# Substitutions at a nanobody interface with PTPN20

A loop tyrosine, with its broad aromatic ring, was the landmark of this site on human tyrosine-protein phosphatase non-receptor type 20 (PTPN20). The surrounding surface was mostly loops, mixing charged side chains with several isoleucines.

Target sequence: IMQEFMALELKNLPGEFNSGNQPSNREKNRYRDILPYDSTRVPLGKSKDYINASYIRIVNCGEEYFYIATQGPLLSTIDDFWQMVLENNSNVIAMITREIEGGIIKCYHYWPISLKKPLELKHFRVFLENYQILQYFIIRMFQVVEKSTGTSHSVKQLQFTKWPDHGTPASADSFIKYIRYARKSHLTGPMVVHCSAGIGRTGVFLCVDVVFCAIVKNCSFNIMDIVAQMREQRSGMVQTKEQYHFCYDIVLEV

Starting nanobody (VHH): QVQLQESGGGLVQPGGSLRLSCAASGFTFSDYAMSWVRQAPGEGREWVSSISSSGGSTYYADSVKGRFTIARDNVKNTLYLLMDSLKSDDTAVYYCAKEGLHLEYSDYSPLEGYFDYWGQGTQVTVSS

In silico complex, binder last:
């Protein structure tokens, strides 16, 4: 396992970060050193505006699994985030972080606070229709309305609330249930998955989701190959050796 | 030039209350999340409380939850910390801190790397 992770770390991947490094886009990045590749970044609208987000396509046993890996939204990028979700027809957002952890803000509160008042954005209105608080994650149902057309789109957000400040969850069971619920909830578009930077916990989610799908289909899988595919499309996916080991730990649990 | 000036510290008996203020200038205060961080003598810095840029979301360390209240006035560019039911363990220098722009992911794990500007601090002493 450790030799696999070190081999992934030593791999020299070609790719450019020109869009994320433009002066006008620097304020749109939560971390200046975590950027999407130009070739796989998610464009916004006809002008292909910038958001810190990457398309991820993972192939295993002839099946393709499609995701958007992205950073936790900033105050300045909330409009862009919802535009991305709507333009890609995504119905599931997996949020693998609390808003603040250990005194560090990991993600801005990008959804409406209460059932009574919608979130008013430049081009959209986002309504919280209902929510359910479970032991390990929170389910929120949103209706997103485009102001110019009146067109509406349903989005389910699943916030995992029990990832520890350091390391990985002690119990894989809660995270397994979370991932399975997210897959069951998927109907349209790529799953939008984020943590704070959109590479660590996000990478673990994608890897384990693909492995679970392979197990259900009685197909082979290779965790190193899955992580390698992700890293070609967003730099640094599955950030730490502990996270990489956790992917194996989850598989052994199932 | 960013400046943060804390005030309102002092000596208080256990069970007492204090209100800290932080006057901000040199940046658009309403654009940034703000925090209180404290440091007891000979110890590392400990995060106390944070408030979102709009004031809509507040966060507290477990050690102060239910006793401290963070607030902000975006018209006066002032951050507040209302401290009730003070204990001897609350004795520290209290710093006002501004969320950094253009953070590096590898560098932000320490609180110092996450915040780009700090005030000079105000002393709070809880002593019988």
């Amino acid at each position: 396992i450790m030799q696999e992770f070190m081999a992934l770390e030593l791999k020299n991947l070609p790719g450019e970060f020109n869009s994320g490094n433009q002066p006008s886009n620097r304020e749109k990045n939560r971390y200046r050193d975590i950027l999407p590749y130009d070739s796989t970044r998610v464009p916004l609208g006809k002008s292909k505006d910038y958001i810190n987000a990457s398309y991820i396509r993972i192939v295993n046993c002839g099946e393709e699994y499609f995701y958007i890996a992205t950073q936790g939204p900033l105050l300045s990028t909330i409009d862009d985030f919802w535009q991305m979700v709507l333009e890609n027809n995504s119905n599931v957002i997996a949020m693998i972080t609390r808003e603040i952890e250990g005194g560090i803000i990991k993600c801005y509160h990008y959804w409406p606070i209460s059932l009574k008042k919608p979130l008013e954005l430049k081009h959209f209105r986002v309504f919280l229709e209902n929510y359910q608080i479970l032991q390990y994650f929170i389910i929120r149902m949103f209706q997103v309305v485009e102001k110019s057309t009146g067109t509406s789109h349903s989005v389910k957000q699943l916030q995992f609330t029990k990832w520890p400040d350091h390391g990985t969850p002690a119990s894989a069971d809660s995270f397994i249930k979370y991932i399975r619920y997210a897959r069951k909830s998927h109907l349209t578009g790529p799953m939008v998955v984020h943590c704070s930077a959109g590479i660590g916990r996000t990478g673990v989610f994608l890897c384990v989701d693909v492995v679970f799908c392979a197990i259900v289909k009685n197909c082979s899988f290779n965790i190193m190959d899955i992580v390698a595919q992700m890293r070609e499309q967003r730099s640094g996916m599955v950030q730490t050796k502990e996270q990489y080991h956790f992917c194996y730990d989850i598989v052994l649990e199932v | 030039q960013v400046q943060l000036q804390e005030s309102g510290g002092g000596l208080v008996q256990p069970g007492g209350s204090l209100r800290l203020s932080c006057a901000a200038s040199g940046f658009t205060f309403s654009d940034y999340a703000m925090s209180w961080v404290r440091q007891a003598p000979g110890e590392g810095r400990e995060w106390v409380s944070s408030i979102s840029s709009s004031g809509g979301s507040t966060y507290y360390a477990d050690s102060v939850k239910g006793r401290f209240t963070i607030a902000r006035d975006n018209v006066k560019n002032t951050l507040y910390l209302l401290m009730d039911s003070l204990k001897s363990d609350d004795t520290a220098v209290y710093y006002c801190a501004k969320e950094g722009l253009h953070l590096e992911y590898s560098d932000y794990s320490p609180l110092e790397g996450y915040f780009d500007y700090w005030g000079q601090g105000t002393q709070v002493t809880v002593s019988s």

All structures and binding changes here were computed, and none was measured. Residues are numbered sequentially along each chain, without an antibody numbering scheme. A script chose the substitutions and applied them to the best design so far, called the template. The first template was the starting nanobody, which had no reliable predicted placement on the target.

## 1. H102Y and Y105L

The H102Y/Y105L design was compared with the template, and its predicted binding was judged equally poor. One CDR3 position gained a tyrosine and another traded its tyrosine for leucine. Neither sequence settled into a dependable pose, so there were no contacts to interpret, and the template stayed.

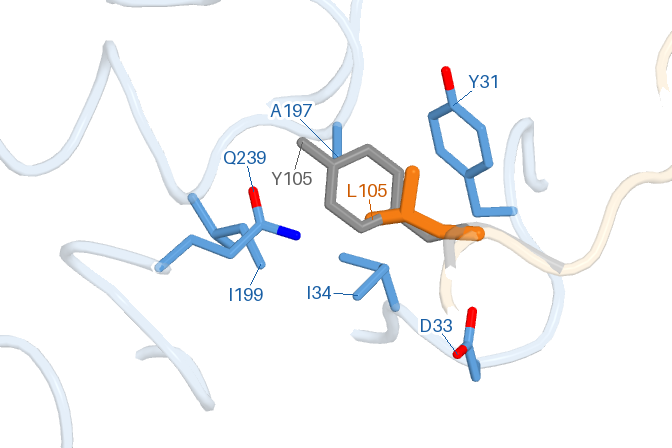
Binder substitution Y105L is shown with the old side chain in gray, the new one in orange, and target residues including Tyr31, Ile34 and Gln239 in blue. These views use one predicted model apiece and draw its polar contacts as dashes; some don't hold up in repeat predictions, and the text doesn't count them.

## 2. S106G and D107Y

S106G with D107Y was predicted to be binding-neutral. Glycine allows more backbone freedom, and tyrosine replaced a negative charge with a ring, but these CDR3 changes left the nanobody's placement unresolved. Neither was kept.

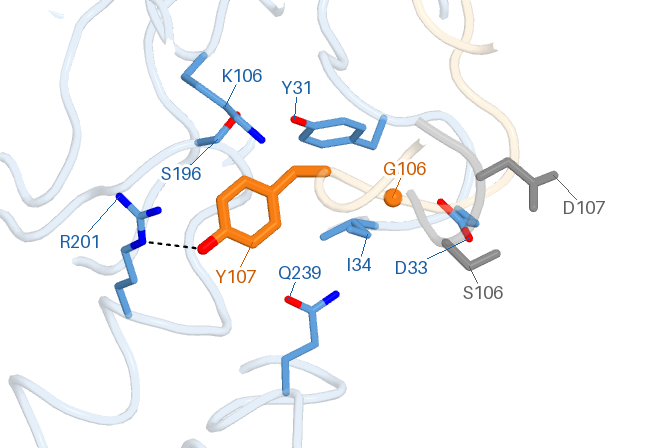
D107Y and S106G are shown with target residues including Tyr31, Arg201 and Gln239, with the old binder laid onto the new pose.

## 3. L103I and S106G

Following L103I and S106G, the target was expected to be bound as poorly as by the template. Isoleucine moved a hydrophobic branch closer to the CDR3 backbone, while glycine removed a small polar side chain. No convincing complex emerged, and both were dropped.

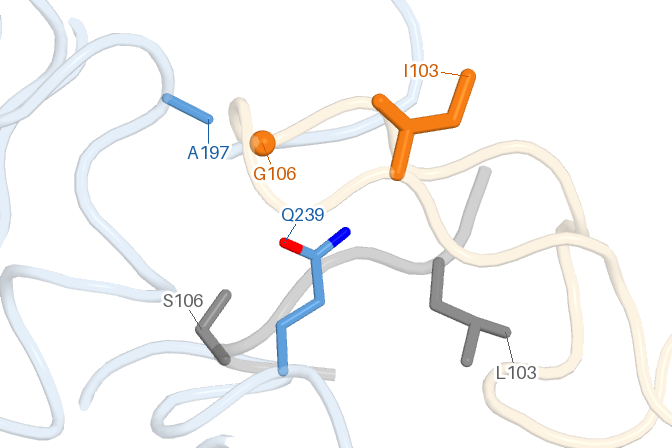
L103I and S106G are shown with target Ala197 and Gln239, with the old binder superposed on the new pose.

## 4. H102T and S106G

Incorporating H102T and S106G did not alter the poor predicted affinity. Both made CDR3 residues smaller, and the binding geometry remained too uncertain to explain anything. The starting sequence was still the template.

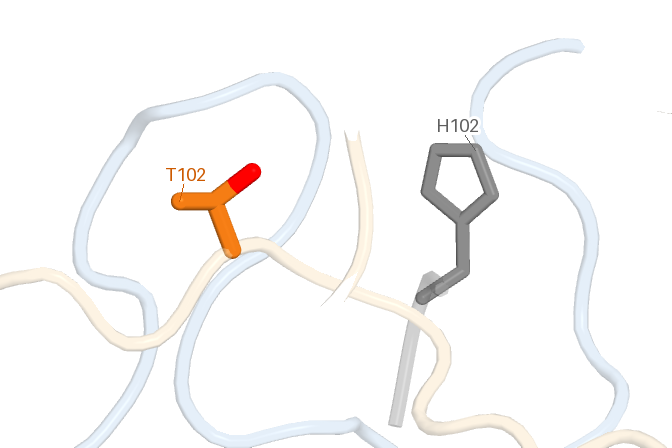
H102T is shown with the old binder laid onto the new pose and no target residue near enough to draw.

## 5. S50V, S52Y and S57Y

The predicted interface for S50V, S52Y and S57Y was far better than the template's. With these CDR2 serines replaced, the nanobody took up a well-defined pose. Binder Val50 rested on target Ile100, binder Tyr52 lay against target Ile105 and Tyr108, and binder Tyr57 reached target His109 and Ile113.

Serine offers little nonpolar surface, so the larger side chains plausibly covered this aliphatic and aromatic patch better. Because they arrived together, none could take the credit alone. All three went into the new template.

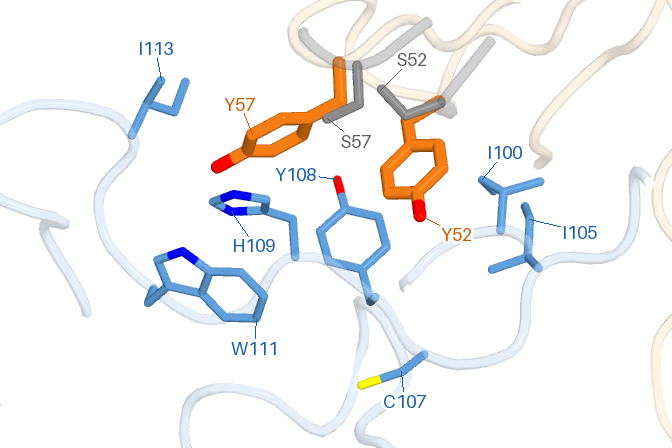
S52Y and S57Y are shown with target residues including Ile105, Tyr108, His109 and Ile113.

## 6. Y52S, S106A and D107E

Set against the template, the Y52S/S106A/D107E design was judged far worse in predicted binding. In the template, binder Tyr52 had covered target Ile105 and Tyr108. In CDR3, Ser106 had made no lasting contact, and Asp107 had only grazed target Gln239.

Afterward, the nanobody could no longer be placed reliably. The missing ring, the altered CDR3 or their combination might have been responsible. Design 5 remained the template.

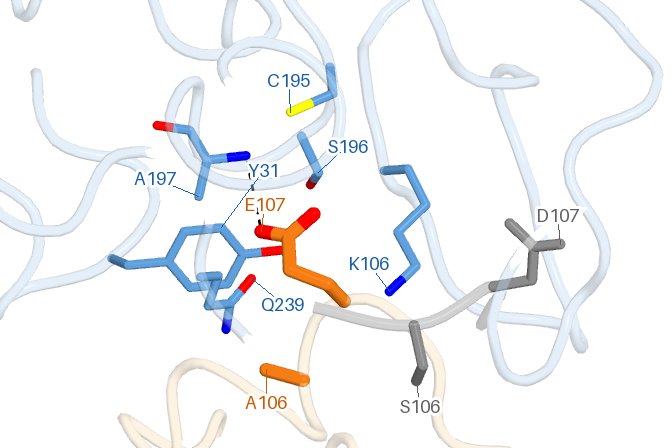
D107E and S106A are shown with target residues including Cys195, Ser196 and Gln239, with the old binder overlaid on the new pose.

## 7. D31R, Y52S and L101S

D31R, Y52S and L101S together were a gain for predicted binding. The binder's smaller Ser52 kept contact with target Tyr108 but gave up target Ile105. Binder positions 31 in CDR1 and 101 in CDR3 had no consistent target contact before or after.

Elsewhere, binder Tyr57 gained a hydrogen bond to the backbone of target His109 and left target Ile113, while binder Val50 lost its packing against target Ile100. Binder Tyr59 now met target Ile105, and binder His102 met target Arg32. This suggested that the nanobody had shifted into a better fit, although the contacts at the substituted positions did not explain why. This design became the template.

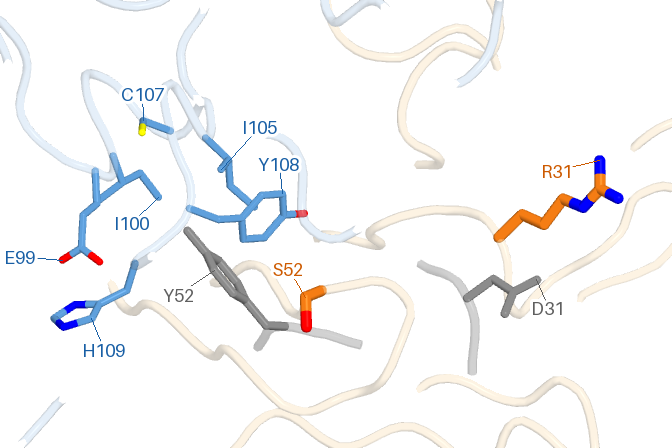
Y52S and D31R are shown with target residues including Ile100, Ile105, Tyr108 and His109.

## 8. R31D, S53Y and S106G

After R31D, S53Y and S106G, the target was expected to be bound far more weakly than by the template. Binder Ser53 in CDR2 had brushed target Leu75, binder Ser106 had brushed target Gln239, and binder Arg31 had lacked a regular partner.

The new sequence had no trustworthy pose, a loss those light contacts did not account for. Charge reversal, added bulk and a looser CDR3 were all possible causes. The substitutions were discarded.

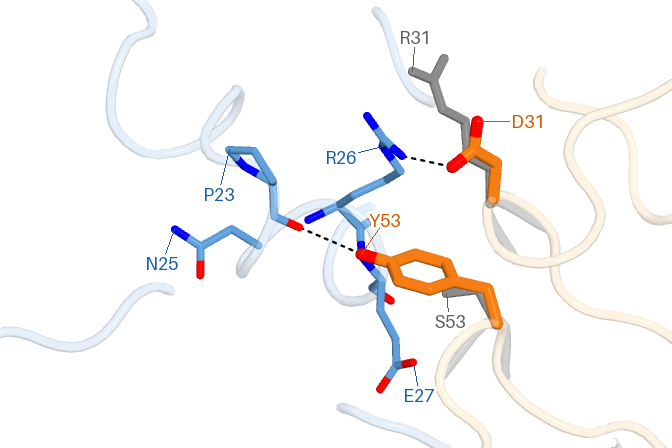
S53Y and R31D are shown with target Pro23, Asn25, Arg26 and Glu27, with the old binder laid onto the new pose.

## 9. R31D, E99Y and S106G

Incorporating R31D, E99Y and S106G sharply reduced predicted affinity. Binder Glu99, at the start of CDR3, had made no persistent target contact, yet the pose again became uncertain.

Designs 8 and 9 shared R31D and S106G, which cast suspicion on that pair. However, each also introduced a tyrosine, so neither isolated the cause. Design 7 stayed as the template.

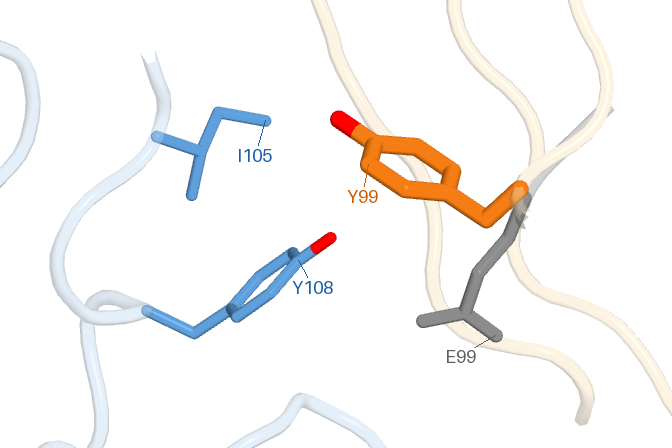
E99Y is shown with target Ile105 and Tyr108, with the old binder superposed on the new pose.

## 10. V50S

For V50S, the modelled interface came out better than the template's. Binder Val50 in CDR2 had been pressed against target Ile105, whereas the restored serine only skimmed target Ile100, Gly103 and Ile105.

As the sole substitution, V50S earned the credit, even though its own packing became lighter. A smaller side chain may have let its neighbors settle more comfortably around this target loop, but the contacts did not establish that. Ser50 was carried into the new template.

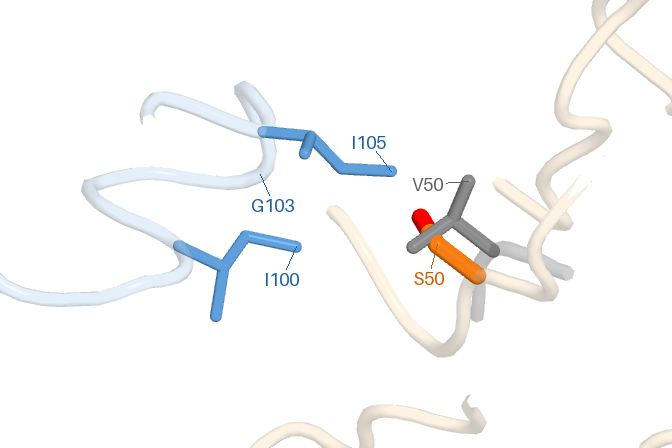
V50S is shown with target Ile100, Gly103 and Ile105.

## 11. Y57S and Y105T

The Y57S/Y105T design was weighed against the template, and its predicted binding was judged worse. Binder Tyr57 had nestled against target Leu75, Tyr108 and His109 and hydrogen-bonded to the backbone of that histidine. Serine kept only a glancing contact with the histidine.

In CDR3, Tyr105 had sat among target Tyr31, Ile34, Ala197, Ile199 and Gln239. Threonine still packed against the first two, preserved the hydrogen bonds to target Asp33 and Gln239, and added another to that aspartate. The binder's own Tyr108 also picked up target Tyr31 and Ile104, and binder Leu111 reached the same isoleucine.

These additions apparently did not repay the lost aromatic packing, though the cost could not be divided between the two rings. The template kept both tyrosines.

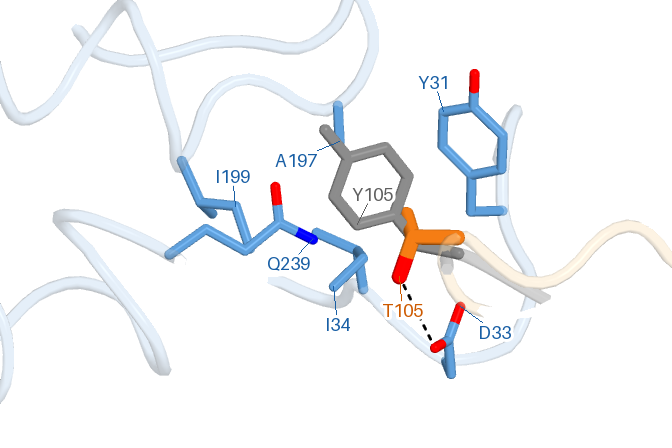
Y105T is shown with target Tyr31, Asp33, Ile34, Ala197, Ile199 and Gln239.

## 12. S106D and D107S

S106D with D107S was a large loss for predicted binding. The pair moved a carboxylate one step back along CDR3. Binder Ser106 had only grazed target Gln239, whereas Asp106 lay against target Cys195 and Gly200 and hydrogen-bonded to the backbone of target Ser196 and Gly200. Binder Asp107 had hydrogen-bonded to target Gln239, but its replacement merely brushed target Lys106 and Asp165.

Binder Leu103 also lost its packing against target Tyr31, as did binder Tyr105 against target Ile199. Backbone amides suit a carboxylate, but reaching them may have pulled CDR3 away from these hydrophobic contacts. Even relief of a close like-charge pairing between binder Glu104 and target Asp33 did not appear to compensate. The template was unchanged.

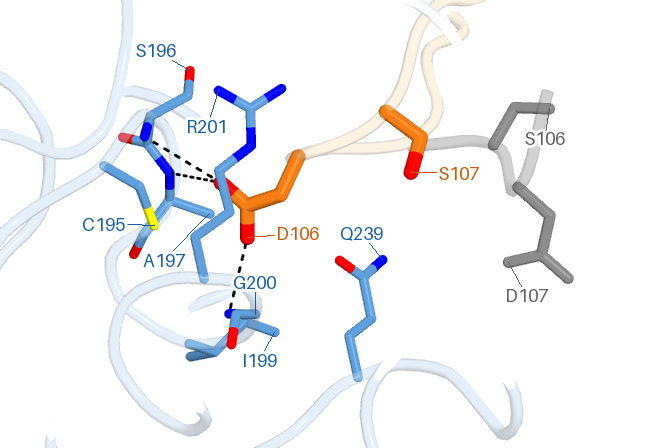
S106D and D107S are shown with target residues including Cys195, Ser196, Gly200 and Gln239, with the old binder overlaid on the new pose.

## 13. Y57I and E104R

Following Y57I and E104R, the target was predicted to be bound about as well as by the template. Binder Ile57 lost the tyrosine's hydrogen bond and made only faint contact with target Tyr108 and His109. In CDR3, Glu104 had formed a salt bridge with target Arg32 while sitting near the like-charged target Asp33. Arginine still lay against both, but lost the bridge and moved the charge conflict to target Arg32.

Binder Ser52, His102 and Tyr105 lost packing against target Tyr108, Arg32 and Ile199, respectively. Meanwhile, binder Ser106 gained backbone and side-chain hydrogen bonds to target Asp33. Those may have offset the losses, although the contacts did not fully explain the tie. Neither substitution was adopted.

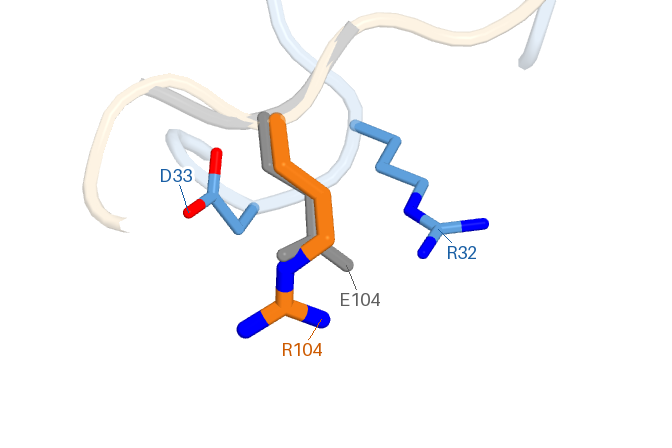
E104R is shown with target Arg32 and Asp33.

## 14. A61E, S106D and D107S

Incorporating A61E, S106D and D107S probably reduced predicted affinity. Binder position 61, in the framework, had no stable target contact as either alanine or glutamate. This time binder Asp106 sat near target Asp33, and binder Ser107 only skimmed target Gln239, to which Asp107 had hydrogen-bonded.

Charge repulsion and the missing bond were plausible costs. The missing bond was also common to design 12, despite the different placement of the new aspartate. These substitutions were not kept.

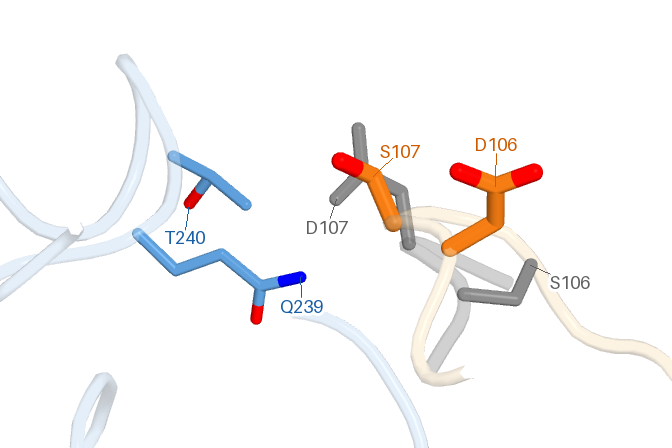
D107S and S106D are shown with target Gln239 and Thr240.

## The best design and what the target favored

Design 10 was the best overall, with a confidently modelled interface and far better predicted binding than the start. It retained D31R, S57Y and L101S, while binder positions 50 and 52 had returned to serine.

Final sequence: QVQLQESGGGLVQPGGSLRLSCAASGFTFSRYAMSWVRQAPGEGREWVSSISSSGGYTYYADSVKGRFTIARDNVKNTLYLLMDSLKSDDTAVYYCAKEGSHLEYSDYSPLEGYFDYWGQGTQVTVSS

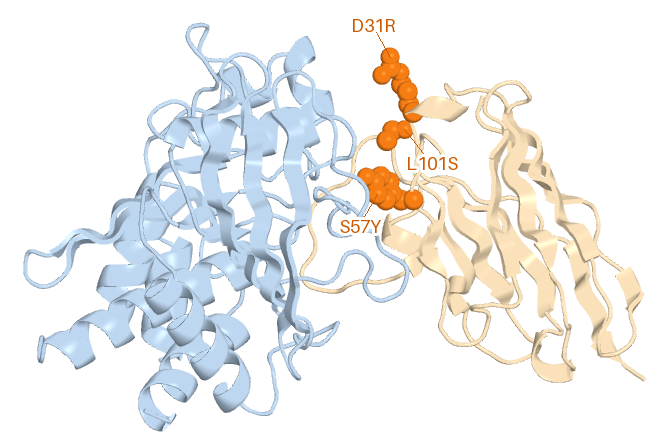
The whole final complex is shown with the target in pale blue, the binder in pale orange, and side chains that differ from the start as orange spheres.

Around target Tyr31, the predictions favored a CDR3 that combined hydrophobic packing with hydrogen bonds. Binder Leu103 and Tyr105 both leaned on that ring, and their backbones bonded to target Arg32 and Asp33, respectively. Binder Tyr105 also reached target Ile34, Ala197 and Ile199, and joined binder Asp107 in bonding to target Gln239. Binder His102 and Glu104 met target Arg32, although arginine at binder position 104 was tolerated alongside Y57I.

On the other main patch, the favored binder had aromatic side chains with small serines nearby at 50 and 52. Its Tyr57 covered target Leu75, Tyr108 and His109, though the tie in design 13 suggested that this ring was not indispensable. Its Tyr59 engaged target Glu99, Ile100 and Ile105, and its framework Trp47 met target Ile100 and Gly103. Binder Leu111 and Tyr114 added packing against target Gly103 and Ile104, respectively. Separately, binder Arg31 formed a salt bridge with target Glu27 in the final model, consistent with a preference for positive charge there, though this was never tested alone.

The predictions argued against valine at binder position 50, against shrinking both Tyr57 and Tyr105 to small polar residues, and against moving the aspartate from 107 to 106. Designs combining R31D with S106G also fared badly. Overall, the predictions favored keeping the large packing side chains, with small residues at 50 and 52 and a carboxylate at 107.